Mutations in a minibinder against a Brachycera SCP domain-containing protein

The target is an SCP domain-containing protein from Brachycera.

Target sequence: MSAQEFGREVLNAHNTYRALHDAKPLTLSPKLNQLATQWAQHLLATNSMQHRQNSGYGENIYMASGGNLSGTDAVRSWYNEINQYNWQRPSFQMNTGHFTQVVWKNSTELGVGFAKRGNTMFVVCNYNPPGNYNNMYRENVSPRRH

Starting binder sequence: MRVRDLLRAVVGPRRPERVIMNYLRSEPPPITIYYLLDGRWYRARVIADDRVEVLSIEPYRPD

The two are predicted to dock like this:
């Protein structure tokens, strides 16, 4: 699968979930794609889980080893944290921050990068503006419509 | 933090068939690890700064 096809699939998965939460669709940014790809390659080369320092963007990181490897599985893994989100107390939660970034209303741009070797793949998504600001969850994370 | 050190903290010397890790930018910076071991899925939550601290491990049912 080409990098362009991969990026489009990841974007489409985001935008499907975002529509369920009254968030406008994201658009791909070539600049953010390049940033995300460089970081995914770094993580693969070092076999590490580490956020990029001082980028100013939001960031979700996924690694999978074994099984079928897909970008839509990365987005689903992040989104499924919704099952743990406390709708009565909208706030940062350690176990739902990937979900809240996926549906964060104020984020408008997405960067998608991946790196794969053998049965291991890293996927990096960058978001601009970043999500997950304290005190902004109520207006940026709406309940699922359906 | 290296994937090997994260896995060692959660499963020790055992080798899961499948591993998924999600890393959230936050403070503290948690990592969620899903792994398939002996035919069962587990979900672990860890904090990885200077060293790995395991917060929880529990059975997990993937969708």
């Amino acid at each position: 699968m080409s990098a362009q096809e991969f990026g489009r699939e990841v974007l489409n998965a985001h935008n499907t979930y975002r529509a369920l939460h009254d968030a406008k669709p994201l658009t791909l940014s070539p600049k953010l794609n390049q940033l995300a790809t460089q970081w995914a390659q770094h993580l693969l080369a070092t076999n590490s889980m580490q956020h990029r320092q001082n980028s100013g963007y939001g960031e979700n990181i996924y690694m999978a080893s074994g099984g079928n490897l897909s970008g839509t599985d990365a987005v689903r893994s992040w989104y499924n944290e919704i099952n743990q989100y406390n709708w009565q107390r909208p706030s940062f939660q350690m176990n739902t921050g990937h979900f809240t970034q996926v549906v964060w209303k104020n984020s408008t741009e997405l960067g998608v990068g991946f790196a794969k070797r053998g049965n291991t793949m890293f996927v990096v998504c960058n978001y601009n503006p970043p999500g997950n600001y304290n005190n902004m969850y109520r207006e940026n994370v709406s309940p699922r419509r359906h | 933090m290296r994937v090997r050190d994260l896995l060692r903290a959660v499963v020790g010397p055992r080798r899961p068939e499948r591993v998924i890790m999600n890393y959230l930018r936050s403070e503290p910076p948690p990592i969620t690890i899903y792994y398939l071991l002996d035919g069962r899925w587990y979900r672990a939550r860890v904090i990885a700064d200077d060293r790995v601290e395991v917060l929880s491990i529990e059975p997990y049912r993937p969708d």

All structures and binding effects described here are computed estimates that await experimental confirmation.

The binder mutations Glu17Asn and Asp63Gln together have no predicted effect on binding. Strand position 17 only grazes target Ser65 and Gly66 with either side chain. The terminal Gln63 settles against target Asn80 without evident benefit, and the starting design remains the current lead.

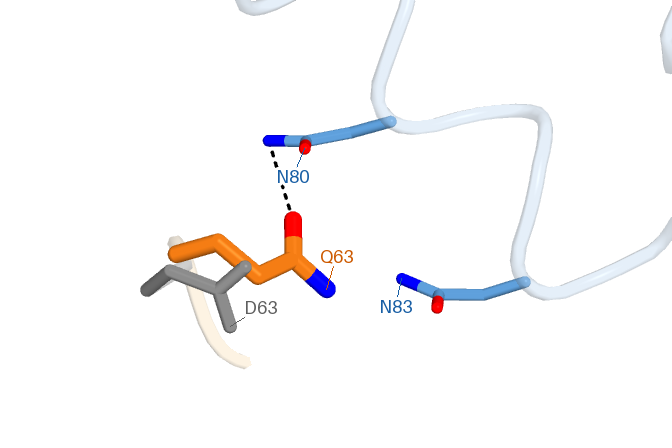
Asp63Gln near target Asn80 and Asn83, with the old side chain gray, the new one orange and target residues blue. These views use one predicted model apiece and draw its polar contacts as dashes; some don't hold up in repeat predictions, and the text doesn't count them.

Swapping in Ile20Val and Met21Phe is expected to weaken binding. In the binder's first strand, Ile20 rests on target Tyr62, and Met21 on target Met49 and Met63. The mutant cannot be placed reliably, so any cost of shortening one side chain or stiffening the other is conjecture.

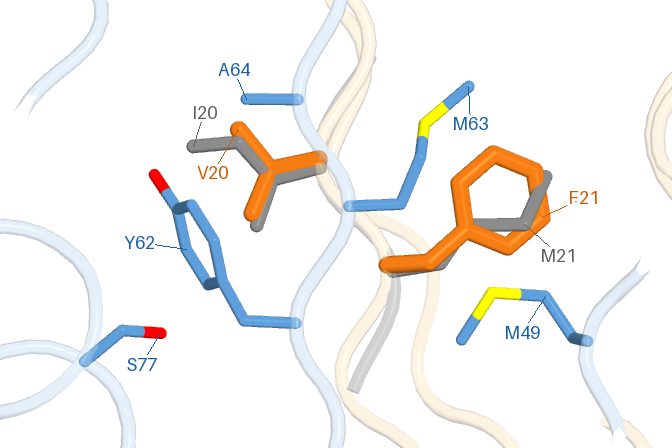
Met21Phe and Ile20Val with target Met49, Tyr62 and Met63.

For Ile20Arg with Arg25Asp, the computed verdict is destabilizing for binding. Loop residue Arg25 originally forms a salt bridge with target Glu59. Aspartate might repel that carboxylate, and Arg20 puts charge into a hydrophobic contact, but the mutant's binding mode is uncertain.

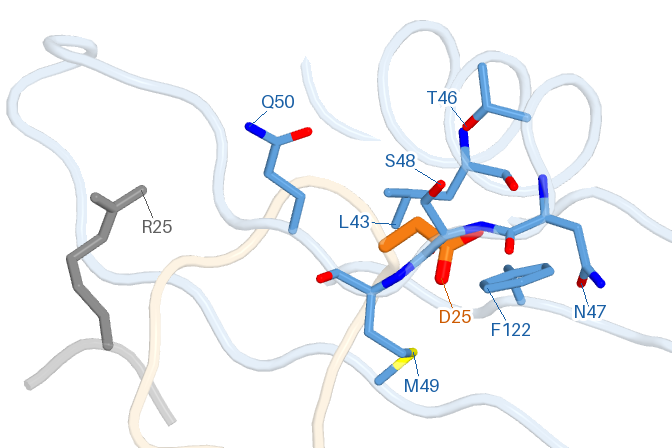
Arg25Asp, overlaid on the earlier design's pose, with target Asn47, Ser48, Met49 and Gln50.

In the prediction, Glu17Met with Met21Gln appears to compromise binding. No dependable arrangement of the complex emerges. Polar glutamine is plausibly a poor partner for target Met49 and Met63, although the peripheral mutation at 17 may also contribute.

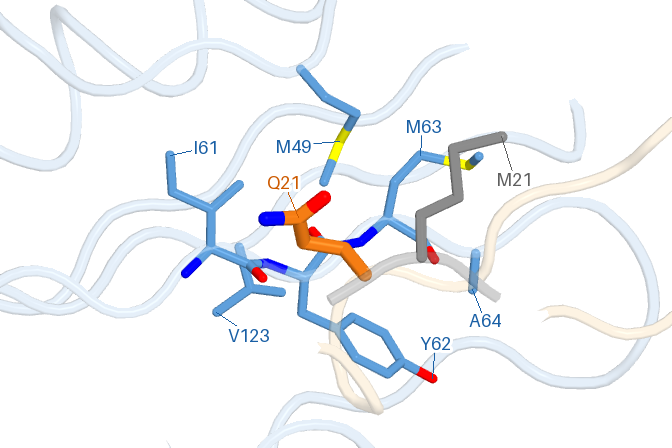
Met21Gln, overlaid on the earlier design's pose, with target Met49, Ile61 and Met63.

Relative to the current lead, the Asn22His and Arg25Pro mutant is predicted to bind about equally. Strand residue Asn22 hydrogen-bonds to target Ser77 and Trp78, whereas histidine bonds to Ser77 and Glu81. Pro25 still touches target His51 but gives up the Glu59 salt bridge and hydrogen bonds to His51 and Arg52. Binder Leu24 also loses its backbone bond to target His98. Either these links matter little or histidine compensates.

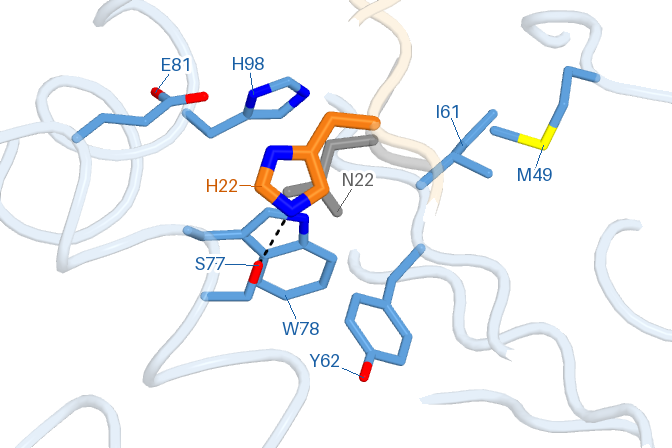
Asn22His with target Ser77, Trp78, Glu81 and His98.

Val3Leu with Arg18Pro is computed to be unfavorable. Helical Val3 originally nestles against target Asn47, Ser48 and Met63, while Arg18 lies over target Gly66 and Gly67. Leucine may crowd its site, or proline may distort the first strand, but there is no trustworthy model of the complex to decide.

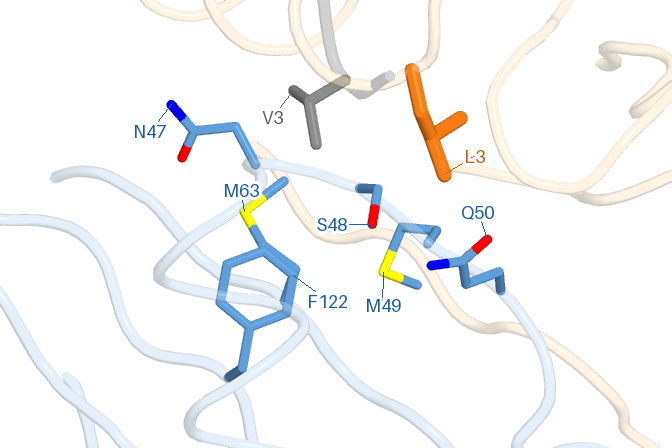
Val3Leu with target Asn47, Ser48 and Met63.

Introducing Arg4Leu and Pro30Phe is predicted to give a much stronger binder, which becomes the current lead. Helical Leu4 brushes target Asn47, where arginine had no lasting contact. In the second strand, Phe30 meets target Met94, as proline did. An aromatic ring may cover methionine better, and removing proline may help the strand, but the contacts alone explain neither the size of the gain nor which mutation supplies it.

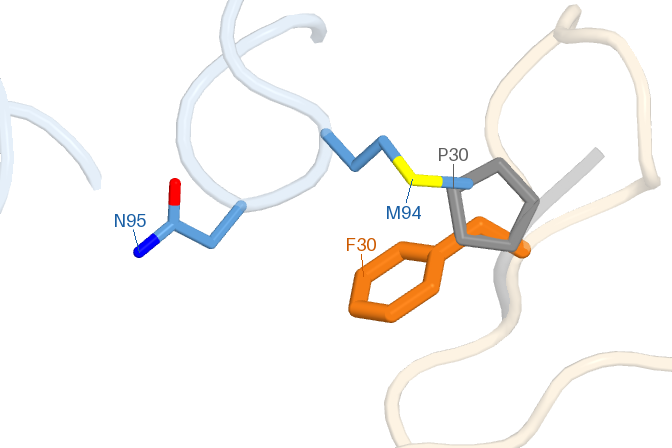
Pro30Phe with target Met94 and Asn95.

The modelled verdict on Arg18Tyr with Asn22Phe is strongly destabilizing for binding. Tyr18 keeps the contact with target Gly66 and Gly67. Phe22 presses against target Tyr62, Ser77 and His98 but cannot replace the hydrogen bonds to Ser77 and Trp78. Leaving those polar groups without a partner is a likely cost.

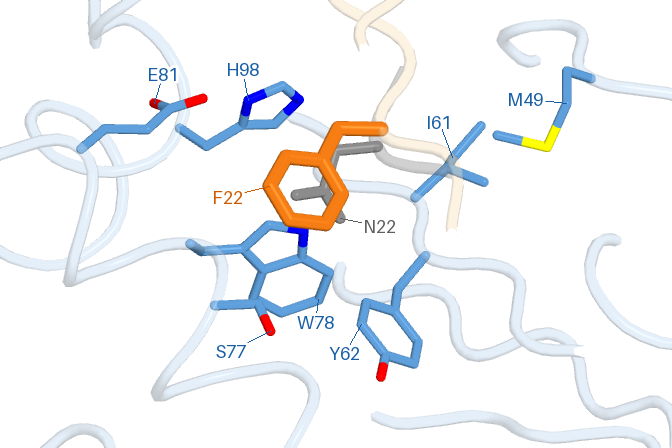
Asn22Phe with target Tyr62, Ser77, Trp78 and His98.

As modelled, Ile20Tyr with Asn22Trp appears to compromise binding severely. Tyr20 reaches target Ala64 as well as Tyr62. Trp22 touches target Tyr62, Ser77, Trp78 and His98 and bonds to Glu81, but the Ser77 and Trp78 hydrogen bonds disappear. The two large rings may demand more room than this surface offers.

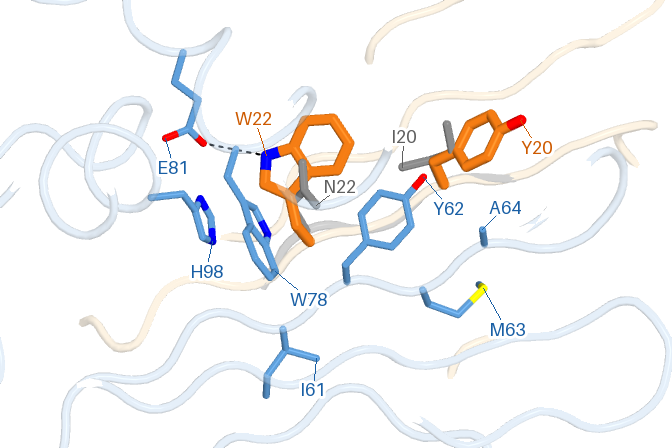
Asn22Trp and Ile20Tyr with target Tyr62, Ala64, Trp78 and Glu81.

Compared with the current lead, the Ile20Leu and Leu24Ala mutant is expected to bind far worse. Leu24, at the end of the first strand, sits among target Phe92, Met94, Gly97 and His98. Alanine keeps only a backbone bond to His98, and new contacts elsewhere, including binder Ile47 with target Met94, do not compensate. An emptied pocket is the likely cause, though Leu20, touching target Tyr62 and now Ala64, may share responsibility.

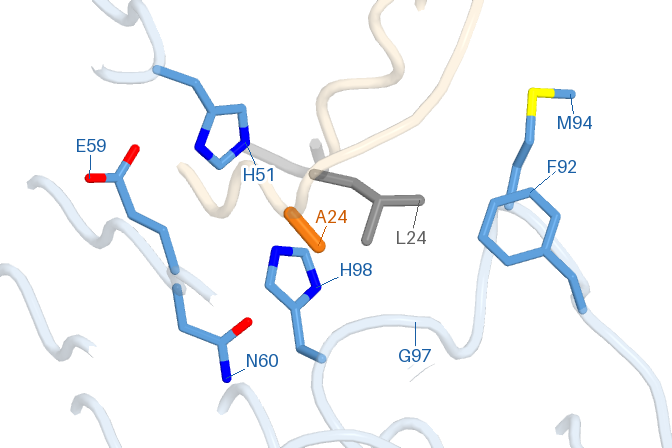
Leu24Ala with target Phe92, Met94, Gly97 and His98.

Arg45Tyr with Glu53Arg is predicted to be favorable, and both mutations join the current lead. In the third strand, position 45 trades a hydrogen bond to target Gln84 for contact with target Asn95, whose amide may suit a flat ring. Position 53, in the fourth strand, has no persistent target contact before or after, so any contribution from its charge reversal is presumably indirect.

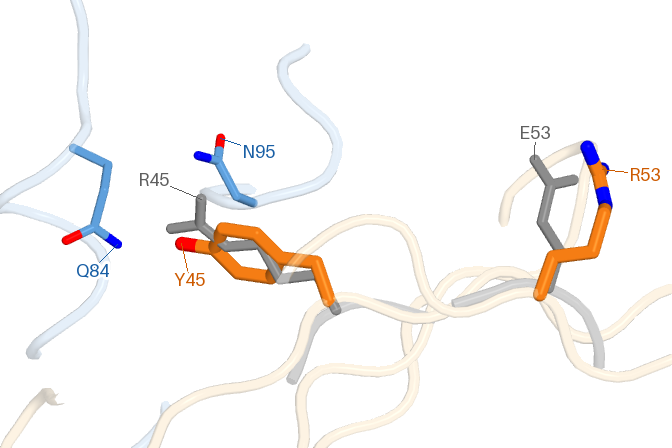
Arg45Tyr and Glu53Arg with target Gln84 and Asn95.

Swapping in Asn22Lys and Tyr60Phe leaves predicted binding about the same, and the current lead stands. Lys22 hydrogen-bonds to target Ser77, lies against Trp78 and forms a salt bridge with Glu81. Like histidine, it preserves the Ser77 bond, which may explain the tolerance. Loop position 60 loses only glancing contacts with target Asn83 and Gln84.

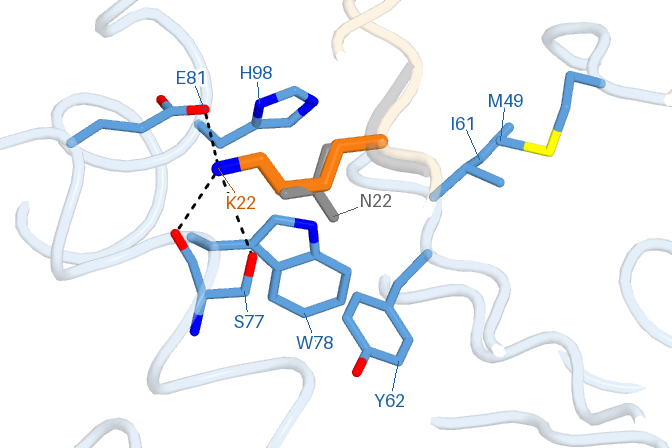
Asn22Lys with target Ser77, Trp78 and Glu81.

For Tyr23Thr with Arg25Tyr, the computed verdict is neutral, and neither is kept. Thr23 retains the strand's backbone bonds to target Ile61 and His98 and still touches Met49 and His51. Tyr25 stays against target His51 without the Glu59 salt bridge, again suggesting that this ion pair is dispensable.

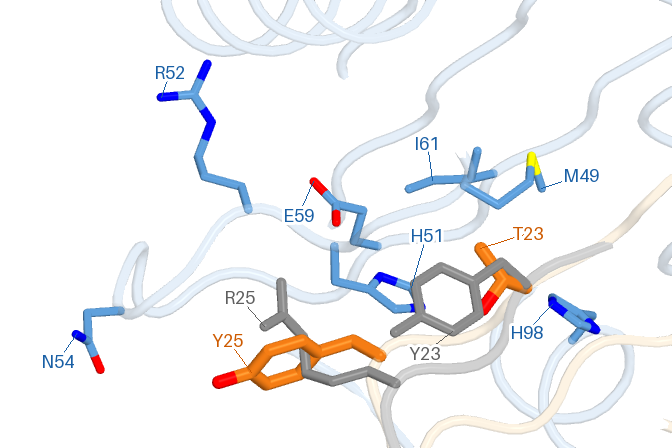
Tyr23Thr and Arg25Tyr with target Met49, His51, Glu59 and Ile61.

In the calculation, Pro28Arg with Asp63Glu appears to be neutral. Loop position 28 only skims target Met94 with either residue. Glu63 gains a backbone hydrogen bond to target Asn80, and binder Ser26 meets target Phe92, but these additions seem to count for little. The current lead is unchanged.

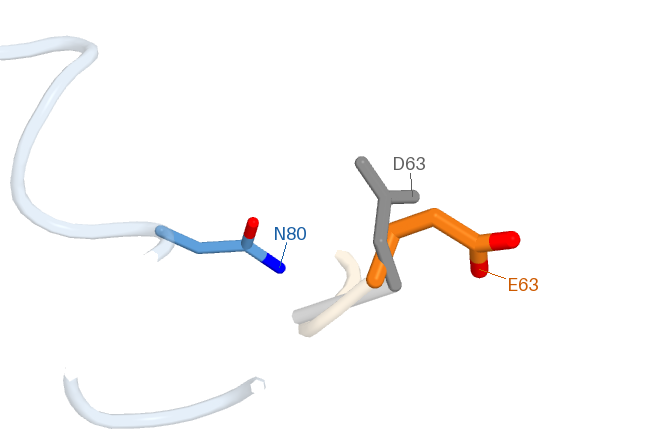
Asp63Glu with target Asn80.

Relative to the current lead, the Arg18Gly and Tyr23Leu mutant has similar predicted affinity and is not adopted. Gly18 gives up the contact with target Gly66 and Gly67, which suggests that it is minor. Leu23 covers target Met49, Gln50, His51 and Ile61 and keeps the backbone pairing with Ile61, so an aromatic ring seems unnecessary here.

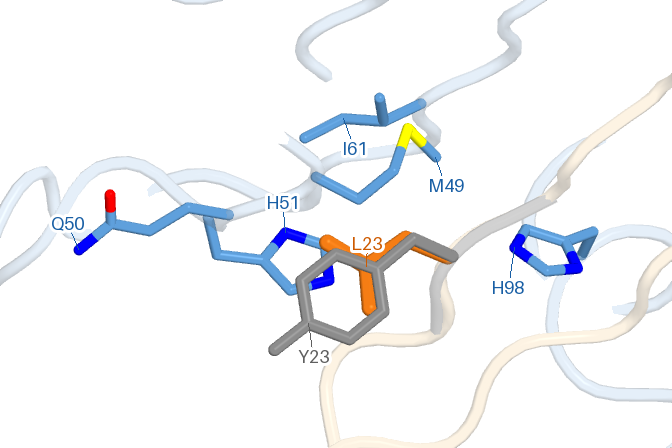
Tyr23Leu with target Met49, Gln50, His51 and Ile61.

Arg2Met with Phe30Val is modelled as unfavorable. Near the binder's amino terminus, position 2 remains only loosely associated with target Asn47 and Ser48. Phe30 spans target Met94 and Asn95 in the current lead, whereas valine reaches only Met94. This fits a benefit from a large side chain at 30, without isolating it.

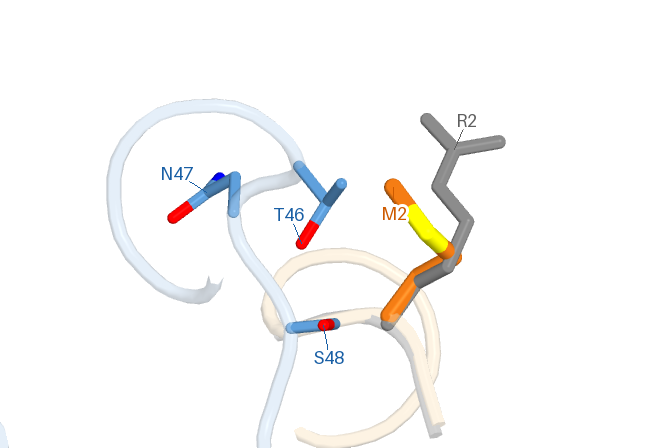
Arg2Met with target Thr46, Asn47 and Ser48.

Introducing Val3Leu and Met21Phe is expected to give a weaker binder. Leu3 adds contacts with target Met49 and Phe122, while Phe21 keeps those with target Met49 and Met63. The contacts do not explain the loss, although two enlarged side chains sharing the same methionines may crowd each other.

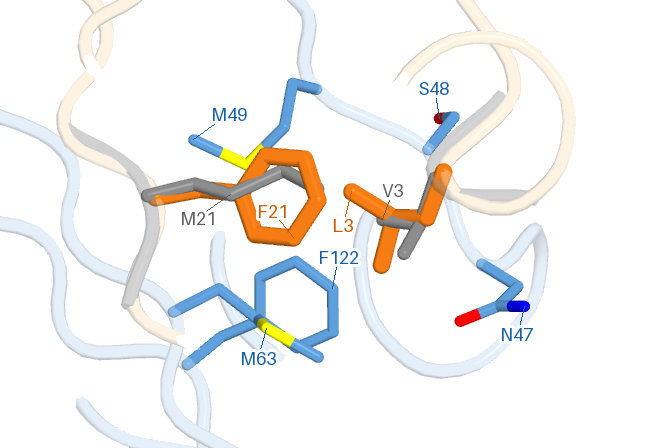
Val3Leu and Met21Phe with target Met49, Met63 and Phe122.

The best design overall carries Arg4Leu, Pro30Phe, Arg45Tyr and Glu53Arg. It is predicted to bind far better than the starting design, through a confidently modelled interface.

Final binder sequence: MRVLDLLRAVVGPRRPERVIMNYLRSEPPFITIYYLLDGRWYRAYVIADDRVRVLSIEPYRPD

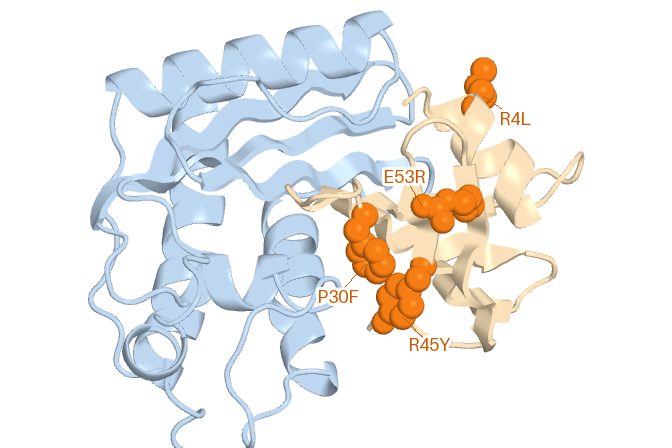
The final complex, with the target pale blue, the binder pale orange and side chains that differ from the start as orange spheres.

The predictions favor a binder whose strand pairs, through the backbone at positions 19, 21 and 23, with target Ser65, Met63 and Ile61. Along that strand they favor isoleucine at 20 against target Tyr62, flexible methionine at 21 against target Met49 and Met63, a polar residue at 22 that bonds to target Ser77, and leucine at 24 in the pocket by target Phe92 and His98. Compact valine at binder position 3 holds one flank. On the other, aromatic residues at 30 and 45 cover target Met94 and Asn95, though their predicted gains come together with Leu4 and Arg53, respectively.

Binder positions 17, 18, 23, 25, 28 and 63 each tolerate some change of side chain. The predictions disfavor phenylalanine or tryptophan at 22, truncation at 24 or 30, enlargement at 3, and every tested replacement of Ile20 or Met21. Because all the mutations come in pairs, each preference at a single position remains an inference.